# Designing a minibinder against methylated-DNA--protein-cysteine methyltransferase

The target is methylated-DNA--protein-cysteine methyltransferase, a repair protein that transfers alkyl groups from damaged DNA to one of its own cysteines.

Target sequence: MTTSTNTSSHTDPTTEPSGTIGLPVASAPVYSTIIDTEIGPVLLNSDGTHLTGLYLDVSEAIDARLHKTFGVDPTPADDLEIFERTKAQLGEYFAGERTRFDLPLAAKGTEFQRQVWQALTQIPYGSTAGYGELAEMLGRPGAARAVGAANGKNPISIIVPCHRVIGADGSMTGYAWGEANKRHLLTLENSL

The site spans the target's strands and turn from S32 to L43, the largely helical stretch from L56 to L66, a loop carrying D73, P74 and P76, and a patch from W177 to R183. The binder has 63 residues and lays two helices across this surface.

Starting binder: MDDDDDERREYRRHLEDRIRRARRLIRYLRQQPGSPEIRYYLRIAERVLRFWQRRLERFLRRQ

Structure prediction before any mutation:
Amino acid sequence: MTTSTNTSSHTDPTTEPSGTIGLPVASAPVYSTIIDTEIGPVLLNSDGTHLTGLYLDVSEAIDARLHKTFGVDPTPADDLEIFERTKAQLGEYFAGERTRFDLPLAAKGTEFQRQVWQALTQIPYGSTAGYGELAEMLGRPGAARAVGAANGKNPISIIVPCHRVIGADGSMTGYAWGEANKRHLLTLENSL
Amino acid sequence: MDDDDDERREYRRHLEDRIRRARRLIRYLRQQPGSPEIRYYLRIAERVLRFWQRRLERFLRRQ
């Protein structure tokens, strides 16, 4: 089931009625922490106010930083309020007690990428959507491949629910965070 | 029945892949000139490796 209900708190109210506005643009500084979750350690990024990253493969995230710099190295900051809120809400989510996240989000990416990531936040817990359906939600029929590429570059895993996008045949292959993680999340949400 | 066995093999591969990635990162970092940044990332990578090693040990025990 695909829903058009908009739950993003970062959407500018003067923008298009279709919800084509993307996630806000992330800015410096970059703060980071590592938390343990049911599915493994994850790395969080924030600008101090917004959650700007959630990466399920910490080793890969560190490797990417070492080979591509953002111009500002991340600052460890284990006790930021945004990180505490994220940890708490993830705990509730994995316990089956939370179906929606209430966190300010921002992301680095092209306008199209941020629009795709915003649209992902509208796929309800317990539901899935195809790439073609997502492309149509964005007003870009025929852009399923480009949507898939943007989905795979999602910087805020789980909370921006790229795991809820599946192939037309139910295929789970080719996901940035691996079939095991995707299967776990969808099973938790009763979507399988 | 085969679906459950496939899921278990997939999860084992996932755990082994996470360990392999963490070991590769540690090896790379140990070859770099020392700096506060390199030491911080090395500490994180070692924490990640230990997490996945413990998870694999538990999985293999099947308890």
């Amino acid at each position: 089931m695909t829903t058009s209900t908009n739950t993003s708190s970062h959407t500018d109210p003067t923008t298009e009625p279709s919800g084509t506005i993307g996630l806000p643009v992330a800015s410096a500084p970059v703060y980071s922490t590592i938390i343990d979750t049911e599915i493994g350690p994850v790395l969080l990024n924030s600008d101090g106010t917004h959650l700007t990253g959630l990466y399920l493969d910490v080793s890969e995230a560190i490797d990417a930083r070492l080979h591509k710099t953002f111009g500002v190295d991340p600052t460890p900051a284990d006790d930021l309020e945004i990180f505490e809120r994220t940890k708490a809400q993830l705990g509730e989510y994995f316990a089956g007690e939370r179906t929606r996240f209430d966190l300010p989000l921002a992301a680095k990416g092209t306008e199209f990428q941020r629009q795709v990531w915003q649209a992902l936040t509208q796929i309800p817990y317990g539901s899935t959507a195809g790439y073609g359906e997502l492309a149509e939600m964005l007003g870009r029929p025929g852009a399923a491949r480009a949507v898939g590429a943007a989905n795979g570059k999602n910087p805020i895993s789980i909370i921006v629910p790229c795991h809820r996008v599946i192939g037309a045949d139910g295929s789970m292959t080719g996901y940035a965070w691996g079939e095991a993680n995707k299967r776990h999340l969808l099973t938790l949400e009763n979507s399988l | 029945m085969d679906d459950d066995d496939d899921e278990r093999r997939e999860y084992r591969r996932h755990l082994e892949d996470r360990i392999r990635r963490a070991r590769r990162l540690i090896r790379y970092l140990r070859q770099q000139p020392g700096s506060p940044e390199i030491r911080y990332y090395l500490r994180i990578a070692e924490r990640v490796l230990r997490f996945w090693q413990r998870r694999l040990e538990r999985f293999l025990r099947r308890q």

All structures and binding outcomes here come from computation, not measurement. Each mutant is compared with the parent sequence, the best design up to that point.

## 1. H14Y, L25K, L29M and F51Y

Together, H14Y, L25K, L29M and F51Y probably make a much worse binder. In the parent sequence, H14 rests on the target's A180, L25 on its S59 and I62, and F51 on its D36, G40 and P41, while L29 grazes its L66. The mutant cannot be placed reliably, so its contacts are unknown. Putting a charge beside the target's nonpolar I62 may be costly, but no substitution is isolated.

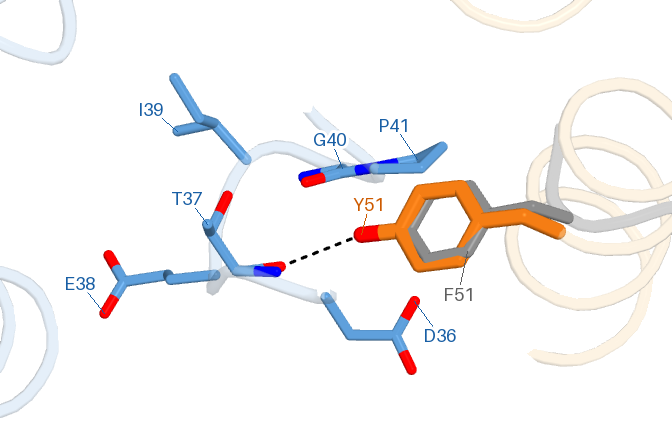
F51Y near target residues D36 to P41, with the old side chain gray, the new one orange and the target's residues blue. Only one of the repeated predictions is pictured each time, with dashes for its possible hydrogen bonds; only those that persist from model to model count as bonds in the text.

## 2. F51W

For F51W, the predicted change in binding is an increase. The tryptophan, on helix 2, keeps contact with the target's G40 and P41, though not with D36 in this model, and binder L29 settles against the target's L66. Glycine leaves its backbone exposed and proline offers a nonpolar ring, so a broader aromatic face plausibly covers them better. F51W joins the parent sequence.

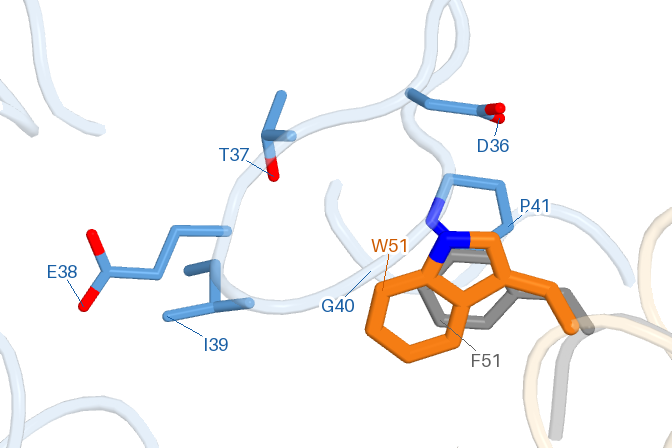
F51W beside target residues D36 to P41.

## 3. R21K and R47H

The R21K, R47H variant should bind more tightly than the parent sequence. Lysine preserves the salt bridge from position 21 to the target's D57. Histidine at 47 replaces a salt bridge to the target's D36 with a hydrogen bond and gives up contact with its I34. Binder D17 also comes near the like-charged D57. These contacts do not explain the gain, and both substitutions are carried forward.

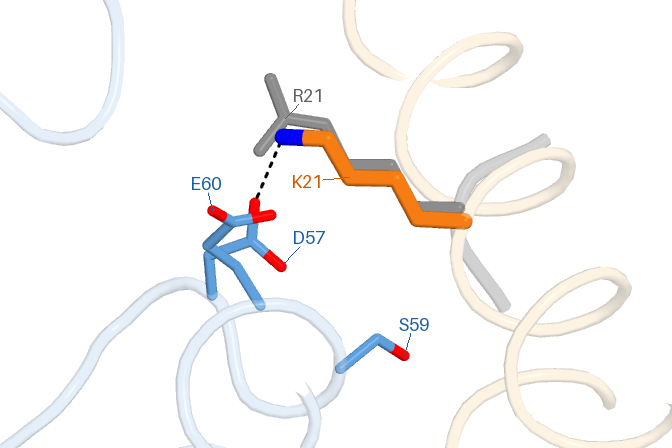
R21K near target residues D57, S59 and E60.

## 4. K21R, H47R, W51F and W52F

Consider K21R, H47R, W51F and W52F, which together are expected to worsen binding. The first three restore the starting residues, with arginines bridging to the target's D57 and D36. F51 still covers the target's G40 and P41, but F52 only brushes I39 and G40, where W52 lay against G40 and P41. Undoing the earlier gains could account for the loss, so the effect of W52F is uncertain.

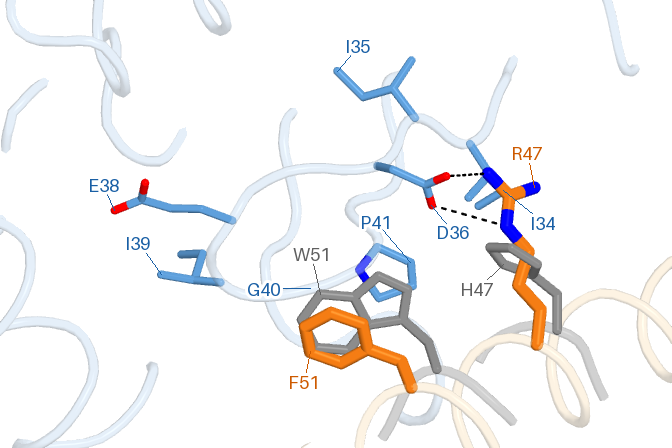
W51F and H47R beside target residues I34, D36, G40 and P41.

## 5. D2S

In this binder, D2S does not alter predicted binding. Position 2 lies in the N-terminal tail, where neither aspartate nor serine holds on to the target. The parent sequence stands.

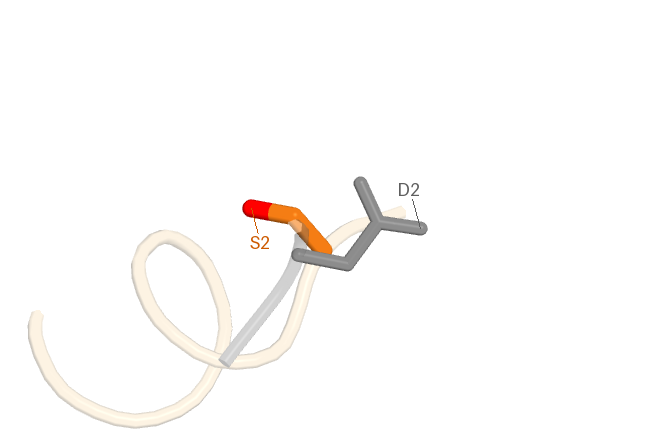
D2S, with no target residue near enough to draw.

## 6. Q31R

Q31R is probably a neutral change. Neither side chain, at the end of helix 1, makes a lasting target contact. The site has many acidic residues, but an added positive charge here apparently finds no partner, and it is not kept.

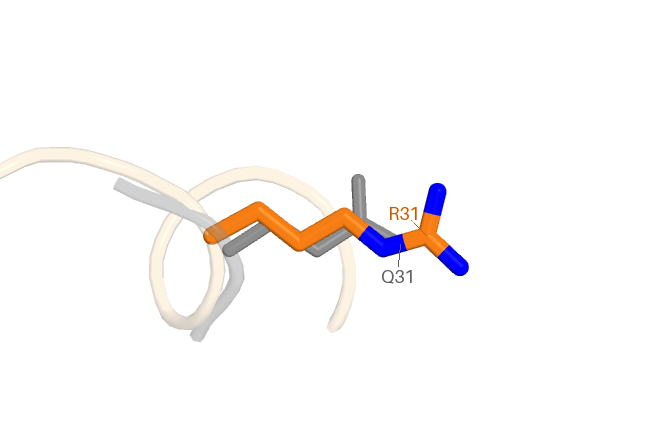
Q31R, with no target residue within drawing range.

## 7. K21L, Y40T, H47Y and R55W

With K21L, Y40T, H47Y and R55W, computed binding falls sharply. In the parent sequence, K21 pairs with the target's D57, Y40 leans on its P76, H47 hydrogen-bonds to its D36, and R55 to the backbone of its E38. No trustworthy arrangement emerges for the mutant. Leucine cannot form a salt bridge and threonine has little reach, but any of the substitutions could be responsible.

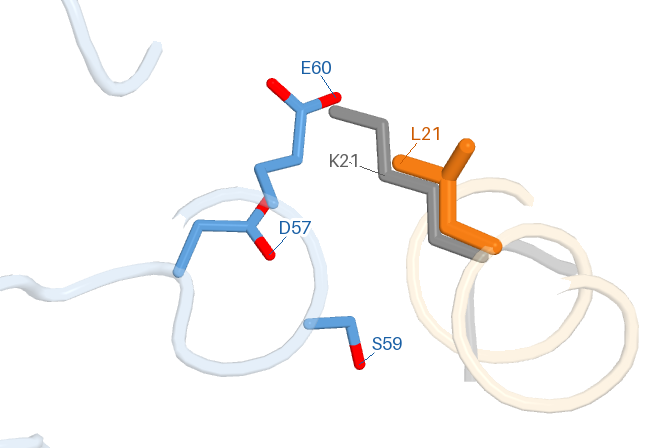
K21L near target residues D57, S59 and E60.

## 8. Y40F

The Y40F variant should bind about as well as the parent sequence. Phenylalanine keeps the contact with the target's P76 and also meets its S32. The ring seems to be sufficient here without the hydroxyl, but with no gain, tyrosine stays.

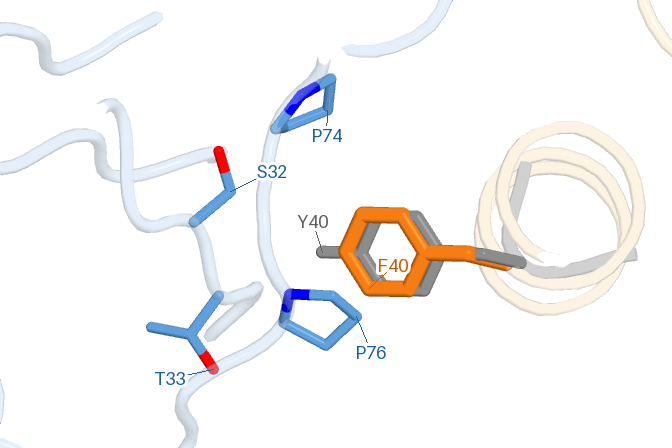
Y40F among target residues S32, T33, P74 and P76.

## 9. D17E and R18M

Consider D17E with R18M, a pair predicted to leave binding about the same. Binder E17 no longer sits near the target's like-charged D57. M18 still lies against D57 but loses arginine's salt bridge to it and a hydrogen bond to the target's W177 backbone. Relieved repulsion may offset lost attraction, or neither may matter much. Neither substitution is kept.

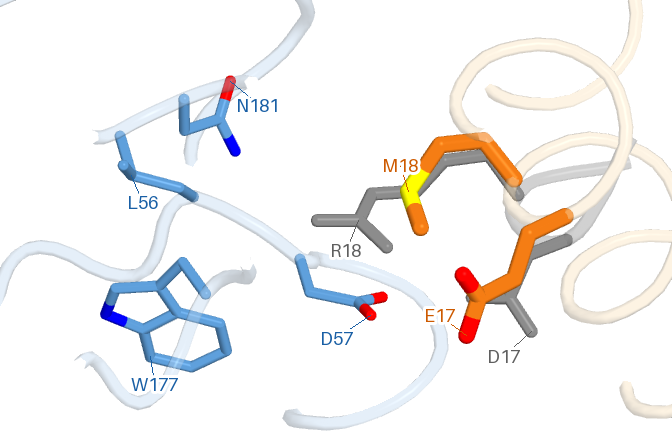
R18M and D17E near target residues L56, D57, W177 and N181.

## 10. A22L

In this binder, A22L reduces predicted binding. Alanine only grazes the target's S59, whereas leucine presses against it. New contacts appear with the target's W177, R65 and P41, but binder E7 and E10 lose their contact and salt bridge, respectively, with its R183. The larger side chain may shift helix 1, so a local gain in contact costs more at a distance.

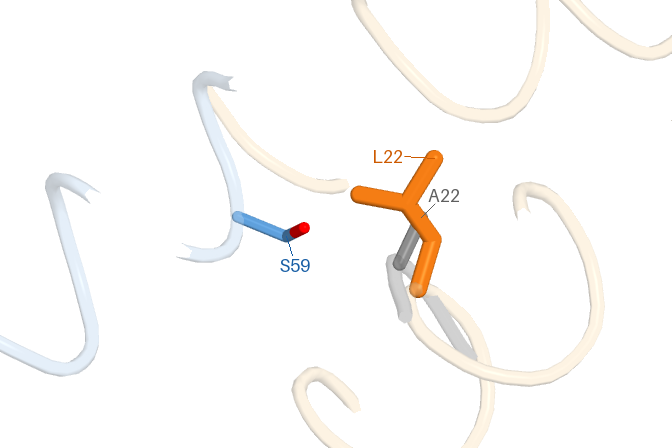
A22L beside target residue S59.

## 11. K21E, L25D, E37F and R55Y

K21E, L25D, E37F and R55Y probably give a far weaker binder. E21 turns the salt bridge with the target's D57 into a like-charge encounter. D25 hydrogen-bonds to the target's S59 but leaves I62, and Y55 loses the hydrogen bond to its E38 backbone. The binder's links to the target's R183 also go. F37 gains contact with the target's R65, L66, D73 and P74, yet any benefit seems outweighed, perhaps by the acids added near an acidic surface.

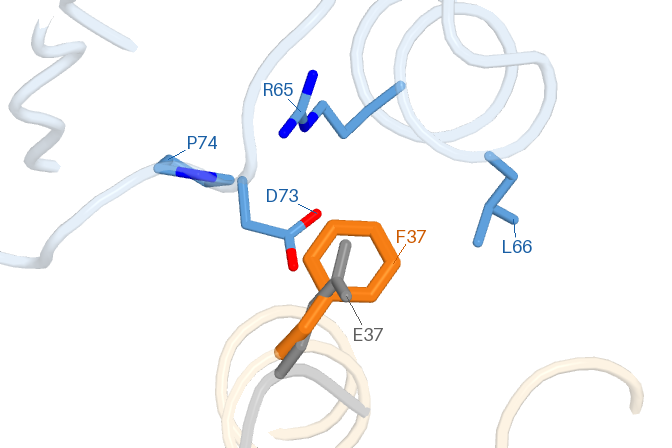
E37F among target residues R65, L66, D73 and P74.

## 12. E16L, P33G, E37L and W52Y

For E16L, P33G, E37L and W52Y together, predicted binding rises. L37 removes a negative charge beside the target's D73 and nestles against D73 and P74. Y52 keeps the target's P41 but lets go of G40, and binder R18 gains a hydrogen bond to the target's L56 backbone. Positions 16 and 33 stay out of contact. E37L offers the clearest chemical rationale, though it is not tested alone. All four substitutions enter the parent sequence.

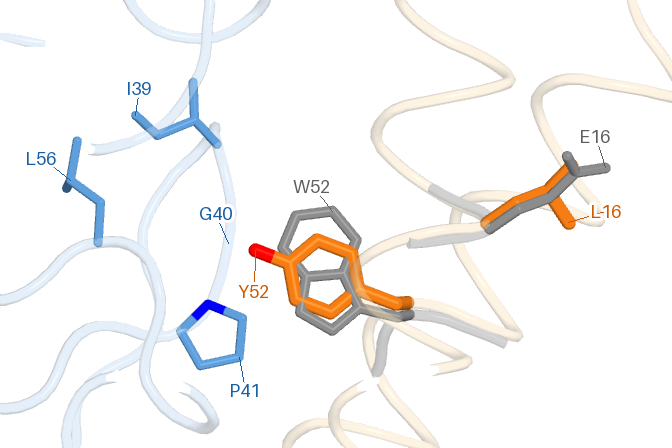
W52Y and E16L, shown with target residues I39, G40, P41 and L56.

## 13. R18S, L25N, L29F and R55I

The variant with R18S, L25N, L29F and R55I should bind less tightly than the parent sequence. S18 gives up the salt bridge to the target's D57 and the hydrogen bonds to its L56 and W177 backbone, while I55 loses the one to E38. N25 bonds to the target's S59 backbone but leaves I62, which F29 now touches. The new ring apparently cannot make up for the combined losses.

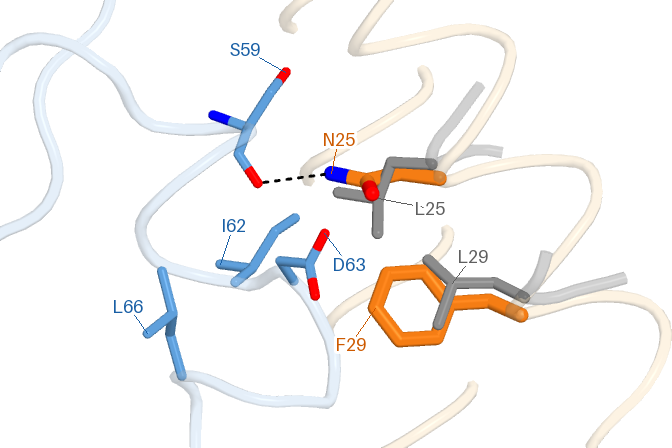
L25N and L29F near target residues S59, I62, D63 and L66.

## 14. E10Q, L25I, W51F and Y52L

Consider E10Q, L25I, W51F and Y52L, which are expected to worsen binding greatly. Q10 loses the salt bridge to the target's R183, and I25 moves from its S59 and I62 to D63. F51 touches the same residues as tryptophan, but L52 drops away from the target's P41. These substitutions look conservative, yet several parts of the interface loosen at once, and their shares cannot be separated.

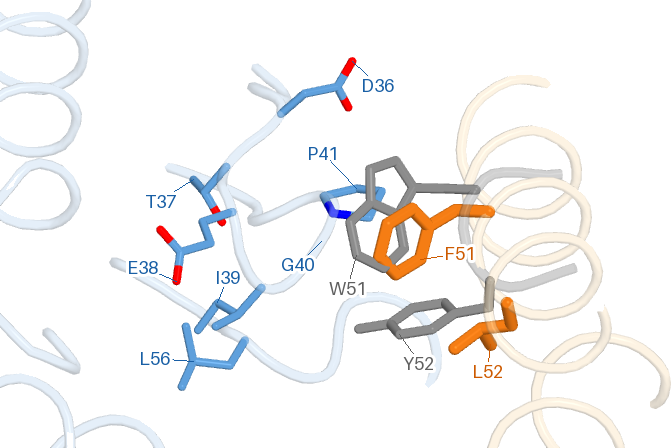
W51F and Y52L near target residues D36 to P41 and L56.

## 15. E10F, R12Q, R18M and H47Q

In this binder, E10F, R12Q, R18M and H47Q leave modelled binding essentially unchanged. F10 stays against the target's E179 and A180, shedding both the repulsion from E179 and the salt bridge to R183. M18 retains only its contact with the target's D57, and Q47 preserves the hydrogen bond to its D36. Position 12 remains off the interface. The salt bridges from 10 and 18 thus look replaceable in this combination, which is not adopted.

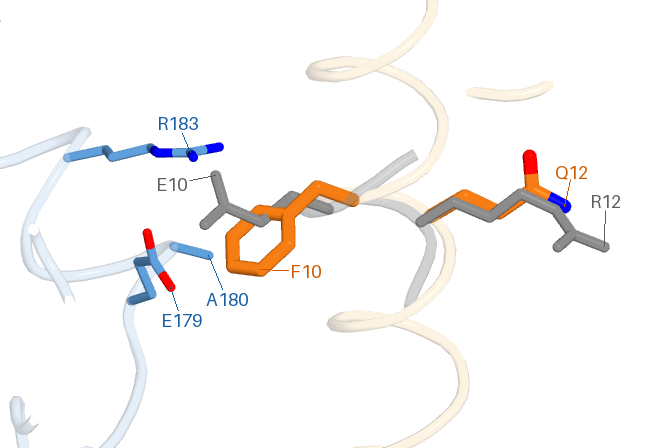
E10F and R12Q, shown with target residues E179, A180 and R183.

## 16. A22Q, L25Y, L29K and Y40H

A22Q, L25Y, L29K and Y40H probably make a much poorer binder. Q22 presses on the target's S59, and Y25 trades its I62 for E60 and A61. K29 gains a salt bridge to the target's D63, while H40 keeps P76 but loses the hydrogen bonds to S32 that tyrosine makes in this parent sequence. Binder E10 also leaves the target's E179 and A180. As with A22L, added bulk near S59 may displace helix 1.

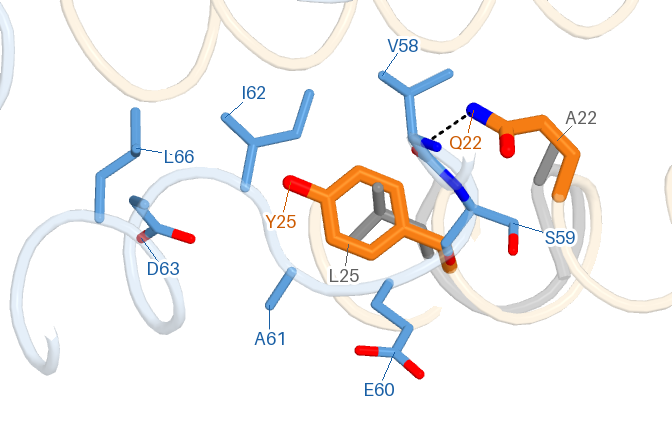
L25Y and A22Q along target residues V58 to D63 and L66.

## 17. I44A

For I44A, no appreciable change in binding is predicted. Isoleucine sits against the target's I34 and I62, which alanine only just reaches. Losing such nonpolar contact would usually be costly, and the contacts do not explain the tolerance. The parent sequence keeps I44.

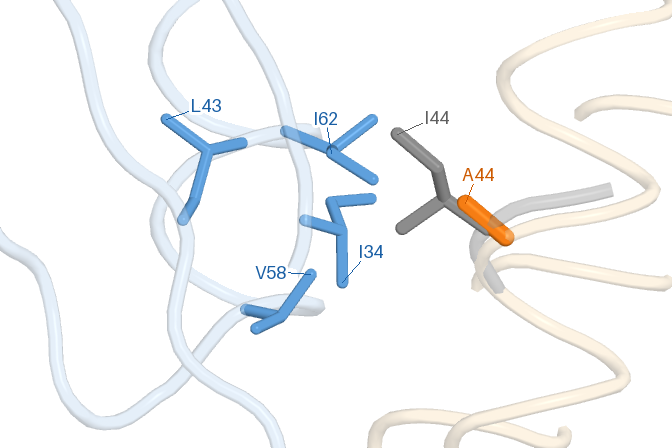
I44A among target residues I34, L43, V58 and I62.

## What this target wants from a binder

The best design is mutant 12, which carries E16L, R21K, P33G, E37L, R47H, F51W and W52Y. It is predicted to bind far better than the starting binder, and its interface is modelled with confidence.

Final binder: MDDDDDERREYRRHLLDRIRKARRLIRYLRQQGGSPLIRYYLRIAEHVLRWYQRRLERFLRRQ

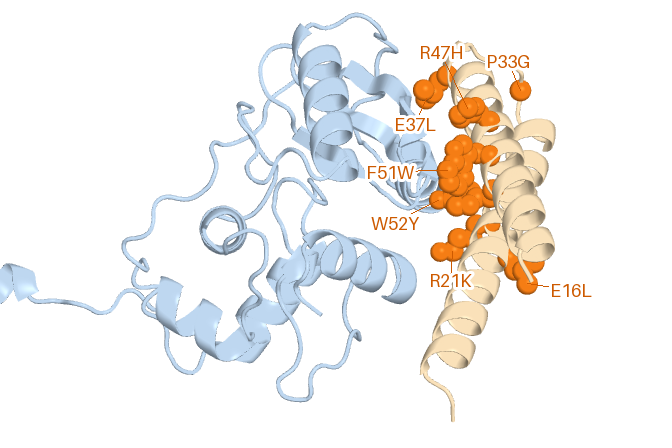
The final complex, with the target pale blue, the binder pale orange and side chains that differ from the start as orange spheres.

On helix 2, the predictions favor aromatic cover for the target's G40 and P41. Tryptophan at 51 is the only gain shown by a single substitution, and tyrosine sits beside it at 52. They also favor designs with leucine at 37 by the target's D73 and P74, a ring at 40 against P76, and a hydrogen-bonding side chain at 47 for D36. Binder Y28, Y41 and V48 supply nonpolar contact with the target's L66, I62 and V58 but are never varied, while position 44 tolerates alanine.

On helix 1, the predictions favor a small residue at 22, a positive charge at 21 facing the target's D57, and leucine at 25 against its I62. Every mutant that removes that charge, replaces L25 or replaces R55 on helix 2 fares worse, though always with other substitutions present. Positions 10 and 18 appear more forgiving, and the changes tried at 2 and 31 make no clear difference.

The computed results argue against bulk beside the target's S59 and, less directly, against added acids near its D57 or loss of aromatic cover over its P41. A new contact is worth judging by what happens to the rest of the interface.